# Mutating a minibinder against an S-protein homolog

The target is an S-protein homolog from Apioideae.

Target sequence: MKSSFIFFMIFLTKCYAINDSLTFSFEMHVRNGVSDPMWVHCASKDDEIGKFHLQPNEEIKWKFNVQFFLRTTYFCHFWWKNLDRAFEVFNKDYYHKCSKQGNGVFPCYWLAKPDGFYFATSDKPFPGPDWTIEHTWTDK

Starting binder sequence: QNIEVYLDEDGNVGMRERSPDEKPAPSVPNTPIVEEFQRAFQEAAKEFLDRYALLDDDEEFRRKALEYLRRFLEEFAERQRRKRQQ

Predicted complex (target, then binder):
């Protein structure tokens, strides 16, 4: 029989304590940075976040776990005036960027502005060097 | 997708997809060995992701991640075995 220690490791993996340790936790923030209300619809393949009518400076946020060996994407679709834009607010690039910013729950921030969509990994004032423009609006 | 990692009878790392109908996993107390595992894995995983997070091929990424996890589990088990012998 293999050592009793192998049975102990089998026990740990079957009791999900180890499986919970195989995930990273993220918190997504999406904020309306224009002076009008806007509609935002966010989802992934497996997780419907919802459709929200955000007032100026209002944000939505959600926490999600990513298993170490899987790739997760979230899409958001934004509508403002006669403009819209849909894109991935979370993917492997943002996973990489947000996960470098500390321990515990890793924050990712999106800000919709009249000139486009800005991304940051910290909650610092806009404008600033941590905010980068990633996308622009398109006509409907 | 909700994936569960396990060790089989031979000590090999296995994976299975949990069905949507399965009961939630039971909670486990946060014991010192679980805390040690979590800390050690978070450090190891950050190192792996620094190297491979941006890999273009998702299947290759998954294969590399699972191989890395298998090696980590073996090394962690050996570390715990050595502690018992001291």

All structures and binding effects described here are computed estimates that experiments would have to confirm.

## Candidate 1

Mutating binder phenylalanine 61 to tryptophan, in helix 2, leaves predicted binding about the same. Phe61 rests against target Phe69 and Arg71, whereas the larger ring keeps only Arg71, and some packing elsewhere is lost. The starting binder remains the working design.

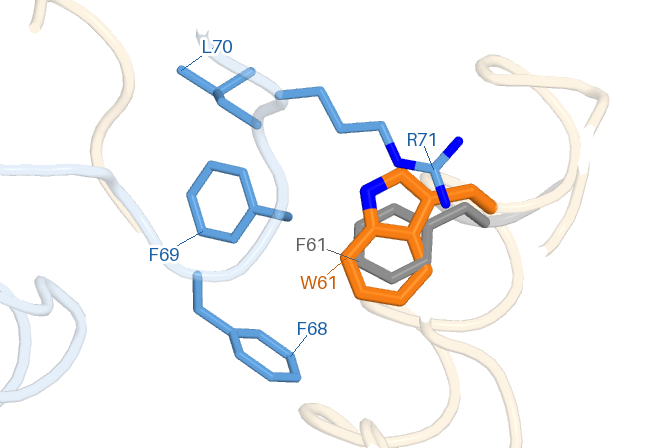
Phenylalanine 61 (gray) to tryptophan (orange), with target Phe68, Phe69, Leu70 and Arg71 (blue). Each close-up shows one of several predicted models, with close polar atoms joined by dashes; the discussion ignores those that don't recur across predictions.

## Candidate 2

Tyrosine 52 to isoleucine, in helix 1, is computed to be strongly unfavorable. Tyr52 only grazes target Arg71, so its contacts do not explain the loss, and the mutant cannot be placed reliably. The ring may support the binder's own fold, and it stays.

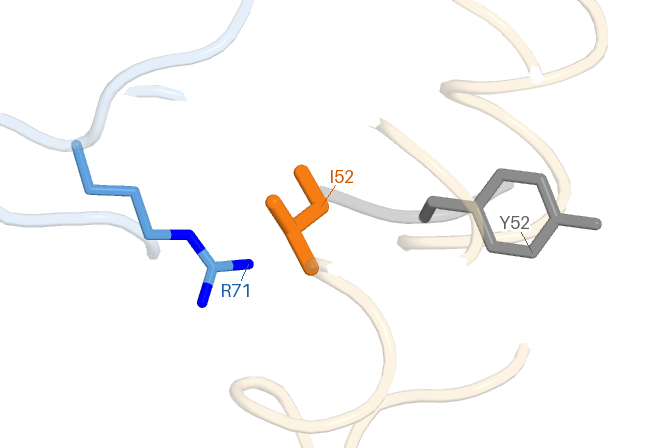
Tyrosine 52 to isoleucine, overlaid on the earlier pose, with target Arg71.

## Candidate 3

With leucine 7 to aspartate in strand 1 and leucine 55 to histidine in a loop, the design is less likely to bind, by the model. Leu7 lies against target Met9, Ile10 and Thr13, while the Leu55 backbone hydrogen-bonds to target Arg71. Burying a charge at position 7 could be costly, but the new pose is uncertain and neither mutation is tested alone. Both are dropped.

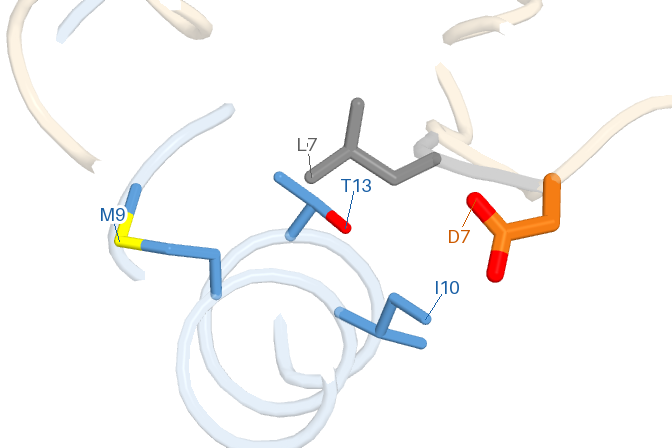
Leucine 7 to aspartate, overlaid on the earlier pose, with target Met9, Ile10 and Thr13.

## Candidate 4

Glutamate 4 to aspartate and valine 5 to threonine, in strand 1, accompany phenylalanine 48 to leucine in helix 1. The set is computed to be highly unfavorable and is discarded. Glu4 hardly reaches the target, but Val5 contacts target Leu22 and Phe69, and Phe48 meets target Phe68. Adding a hydroxyl and removing a ring may disrupt this hydrophobic cluster, though no dependable pose confirms it.

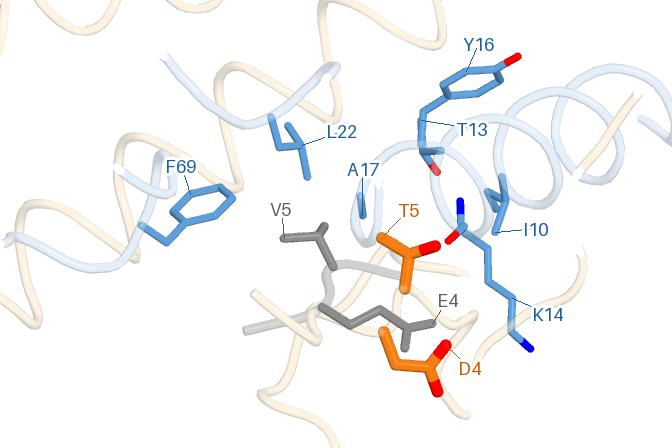
Valine 5 to threonine and glutamate 4 to aspartate, with target residues including Ala17, Leu22 and Phe69.

## Candidate 5

Methionine 15 to isoleucine in strand 2, with valine 28 to phenylalanine in a loop, is computed to be roughly neutral. Position 15 loses target Phe69, and position 28 trades target Cys15 for Tyr16 and Ile18. The pose shifts, pairing the binder's Val5 backbone with target Ile18. Gains and losses seem to cancel, and the working design stands.

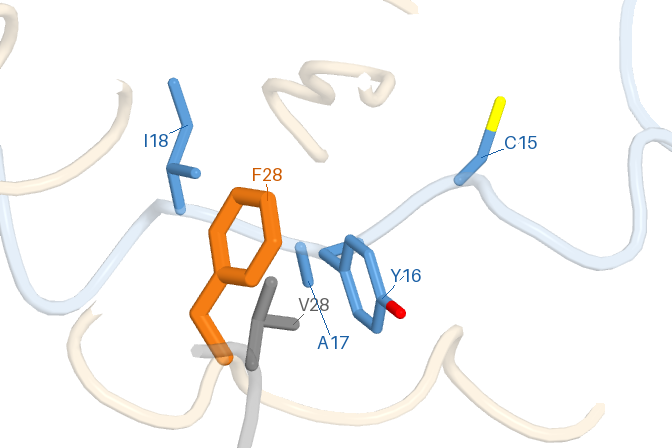
Valine 28 to phenylalanine, with target Cys15 through Ile18.

## Candidate 6

Alanine 53 to aspartate, in a loop, joins phenylalanine 61 to leucine and leucine 73 to methionine in helix 2. By the model, this candidate is less likely to bind, and it is set aside. Ala53 sits against target His96, Phe61 covers target Phe69 and Arg71, and Leu73 is peripheral. The new charge or the lost ring could be responsible, but the mutant's placement is unresolved.

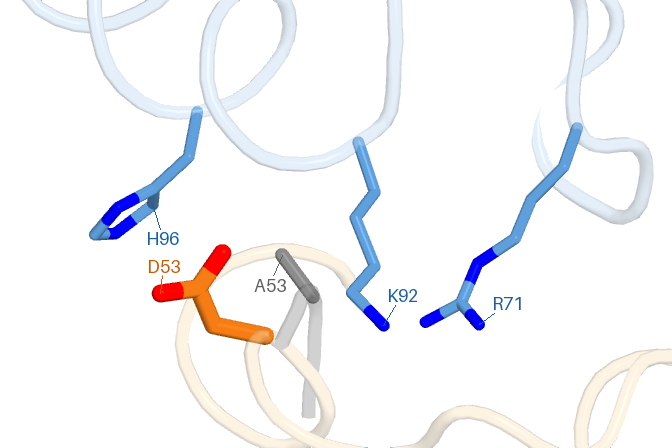
Alanine 53 to aspartate, overlaid on the earlier pose, with target Arg71, Lys92 and His96.

## Candidate 7

The loop mutations valine 28 to asparagine and alanine 53 to leucine, plus phenylalanine 37 to serine in helix 1, are computed to be very unfavorable. No trustworthy pose emerges. Serine probably cannot replace Phe37 against target Ile18 and Ser21, although the loop changes, beside target Cys15 and His96, may also contribute. None is kept.

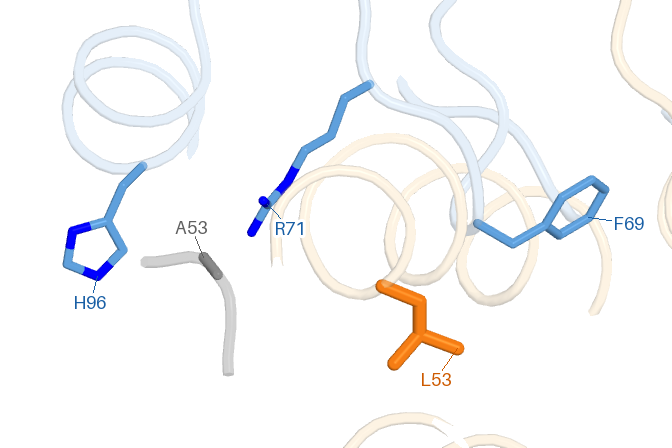
Alanine 53 to leucine, overlaid on the earlier pose, with target Phe69, Arg71 and His96.

## Candidate 8

Phenylalanine 76 to glycine, in helix 2, makes little predicted difference. The ring only brushes target Met9, and glycine is similarly marginal at target Phe5, suggesting that the interface depends little on this position. Phe76 stays.

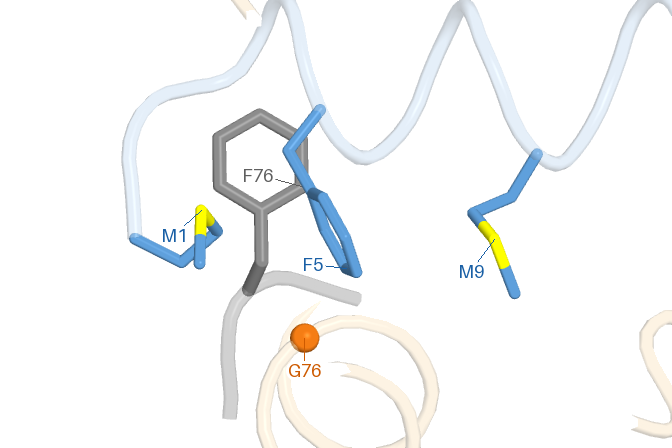
Phenylalanine 76 to glycine, with target Met1, Phe5 and Met9.

## Candidate 9

Leucine 7 to isoleucine, in strand 1, makes the design more likely to bind, by the model. The pose shifts: position 7 leaves target Met9, Ile10 and Thr13 to lie against Ile18 and form a backbone hydrogen bond with Tyr16. Binder Val5 pairs with target Ile18, and the binder's Ile3 backbone switches from target Gln67 to Asn19.

Beta-branched isoleucine favors extended backbones, which may promote this strand pairing. Candidate 5 shifts similarly without benefit, so the contacts at position 7 probably matter. This becomes the working design.

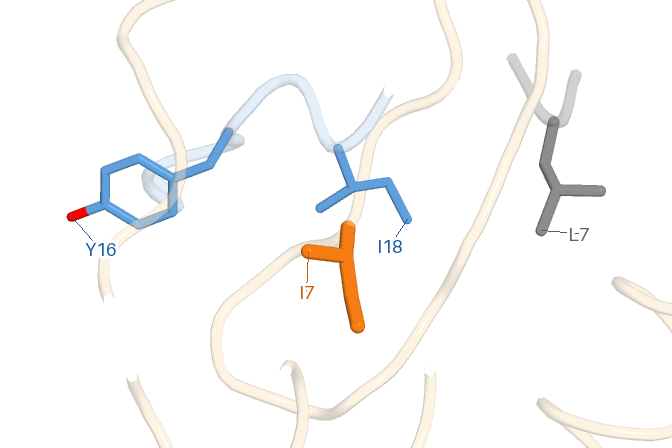
Leucine 7 to isoleucine, with the old binder overlaid on the new pose beside target Tyr16 and Ile18.

## Candidate 10

Valine 28 to phenylalanine (loop), aspartate 50 to glutamate (helix 1) and aspartate 58 to histidine (helix 2) are together computed to be unfavorable. Phe28 gains a backbone bond to target Ala17 but gives up valine's packing against Tyr16 and Ile18. The salt bridges from Asp50 to target Lys100 and from Asp58 to target Arg71 also vanish, a plausible cost on this basic surface. The working design is unchanged.

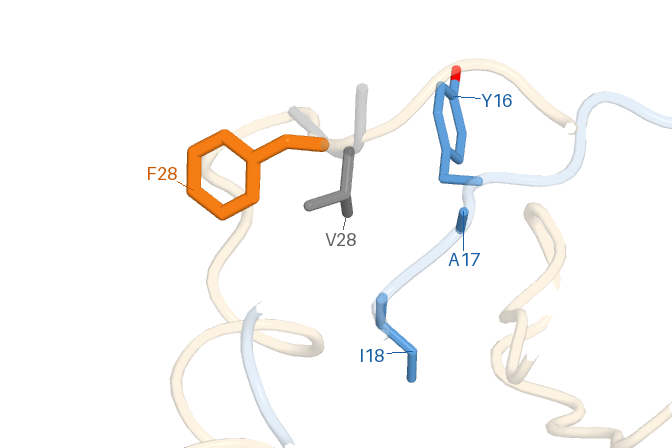
Valine 28 to phenylalanine, with target Tyr16, Ala17 and Ile18.

## Candidate 11

Alanine 25 to leucine, in a loop, comes with glutamine 38 to arginine and glutamine 42 to arginine in helix 1. The combination is computed to be favorable. Leu25 extends beyond target Ala17 to Cys15 and Tyr16, and Arg38 adds a hydrogen bond to target Ser21. Arg42 largely loses glutamine's contacts with target Thr23 and Phe24. The gains presumably outweigh that loss, and all three carry forward.

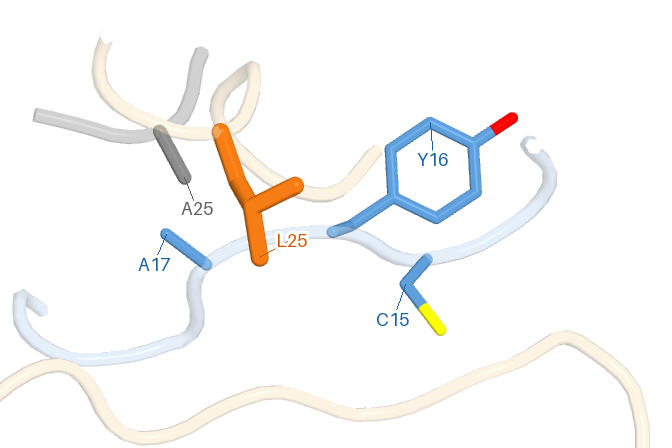
Alanine 25 to leucine, with target Cys15, Tyr16 and Ala17.

## Candidate 12

After mutating aspartate 8 to leucine in strand 1, the design is about as likely to bind, by the model. Asp8 scarcely meets the target, while leucine reaches target Met9 and Thr13. Binder Leu25 and Leu49 lose some packing, perhaps offsetting the gain. The mutation is not retained.

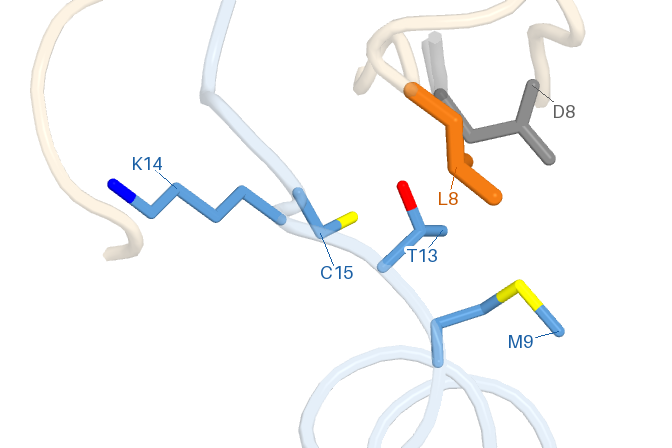
Aspartate 8 to leucine, with target Met9, Thr13, Lys14 and Cys15.

## Candidate 13

Glutamate 4 to leucine in strand 1, with the loop mutations valine 28 to alanine and alanine 53 to valine, gives a design more likely to bind, by the model. Leu4 keeps the contact with target Ala17, Ala28 adds target Ile18, and Val53 reaches target Tyr95 as well as His96. A closer nonpolar fit is a reasonable explanation, though no single mutation can be credited. All enter the working design.

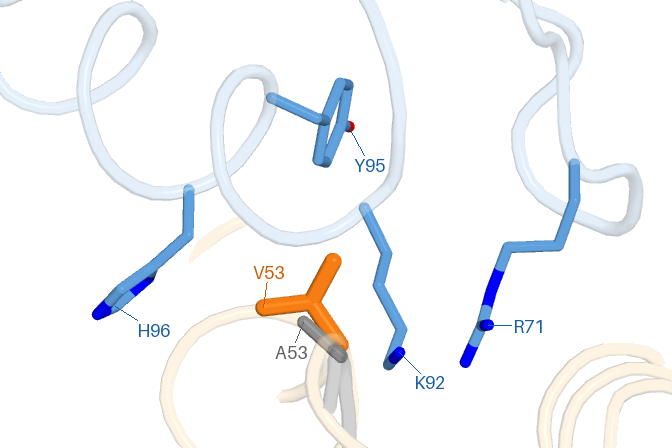
Alanine 53 to valine, with target Arg71, Lys92, Tyr95 and His96.

## Candidate 14

Phenylalanine 41 to glutamine and lysine 46 to valine in helix 1, with arginine 62 to lysine in helix 2, are computed to be unfavorable. Val46 gains target Phe24, and position 62 stays peripheral. Gln41 keeps target Leu22 but loses Phe68, so replacing an aromatic ring with a polar amide is the likeliest cost. The set is dropped.

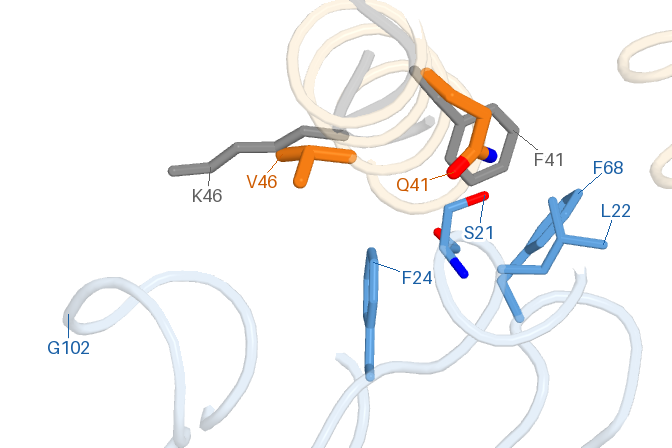
Phenylalanine 41 to glutamine and lysine 46 to valine, with target residues including Leu22, Phe24 and Phe68.

## Candidate 15

In helix 1, lysine 46 to leucine and leucine 49 to isoleucine are computed to be favorable as a pair. Lys46 merely skims target Gly102, whereas Leu46 settles against target Phe24 and Phe106. Ile49 keeps target Tyr95 but releases Phe24 and Phe68, and binder Arg38 gains a salt bridge to target Asp20. Covering the aromatic patch with leucine may explain the gain. Both mutations are adopted.

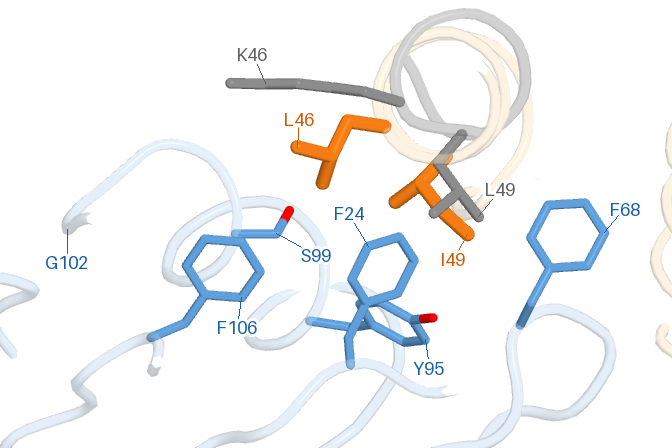
Leucine 49 to isoleucine and lysine 46 to leucine, with target residues including Phe24, Tyr95 and Phe106.

## Candidate 16

Phenylalanine 61 to tyrosine, in helix 2, has essentially no computed effect. Either ring contacts target Phe69, Leu70 and Arg71. Tyrosine adds a hydrogen bond to the target's Phe68 backbone, which may only repay the cost of removing its hydroxyl from water. Phe61 is kept.

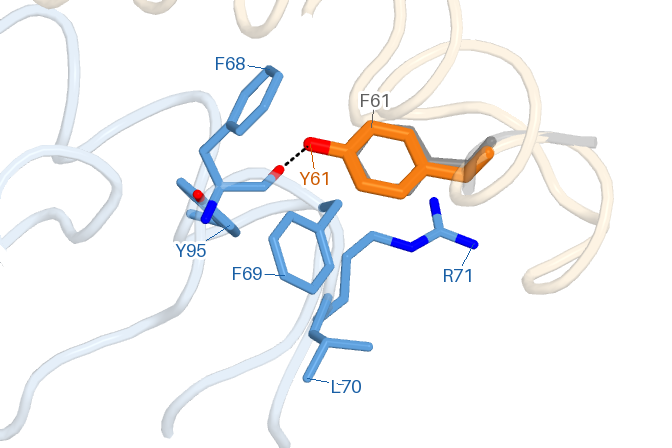
Phenylalanine 61 to tyrosine, with target Phe68 through Arg71 and Tyr95.

## The resulting design

Candidate 15 is the best overall and, by the model, far more likely to bind than the starting binder.

Final sequence: QNILVYIDEDGNVGMRERSPDEKPLPSAPNTPIVEEFRRAFREAALEFIDRYVLLDDDEEFRRKALEYLRRFLEEFAERQRRKRQQ

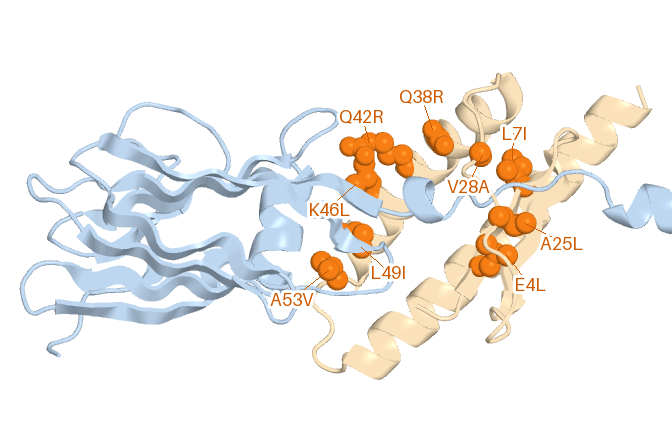
The final complex, with the target pale blue, the binder pale orange and side chains that differ from the start as orange spheres.

## What the target wants

The predictions favor a binder strand that pairs with target Tyr16 through Asn19, using beta-branched hydrophobic residues at positions 5 and 7. Nonpolar Leu25 and small Ala28 flank the same target segment.

Along helix 1, they favor aromatic rings at 37, 41 and 48, facing target Ile18, Leu22 and Phe68. Aliphatic side chains at 46, 49 and loop position 53 cover target Phe24, Phe106 and Tyr95. Position 61 accepts any of the aromatic rings tried. Complementary charges complete the interface: binder Arg38 meets target Asp20, and binder Asp50, Asp56 and Asp58 meet target Lys100, Lys92 and Arg71, respectively.

The predictions argue for keeping Tyr52 despite its slight contact. They also discourage polar residues at 5, 7, 37 and 41 and loss of the salt bridges at 50 and 58, although those warnings rest on combined mutations.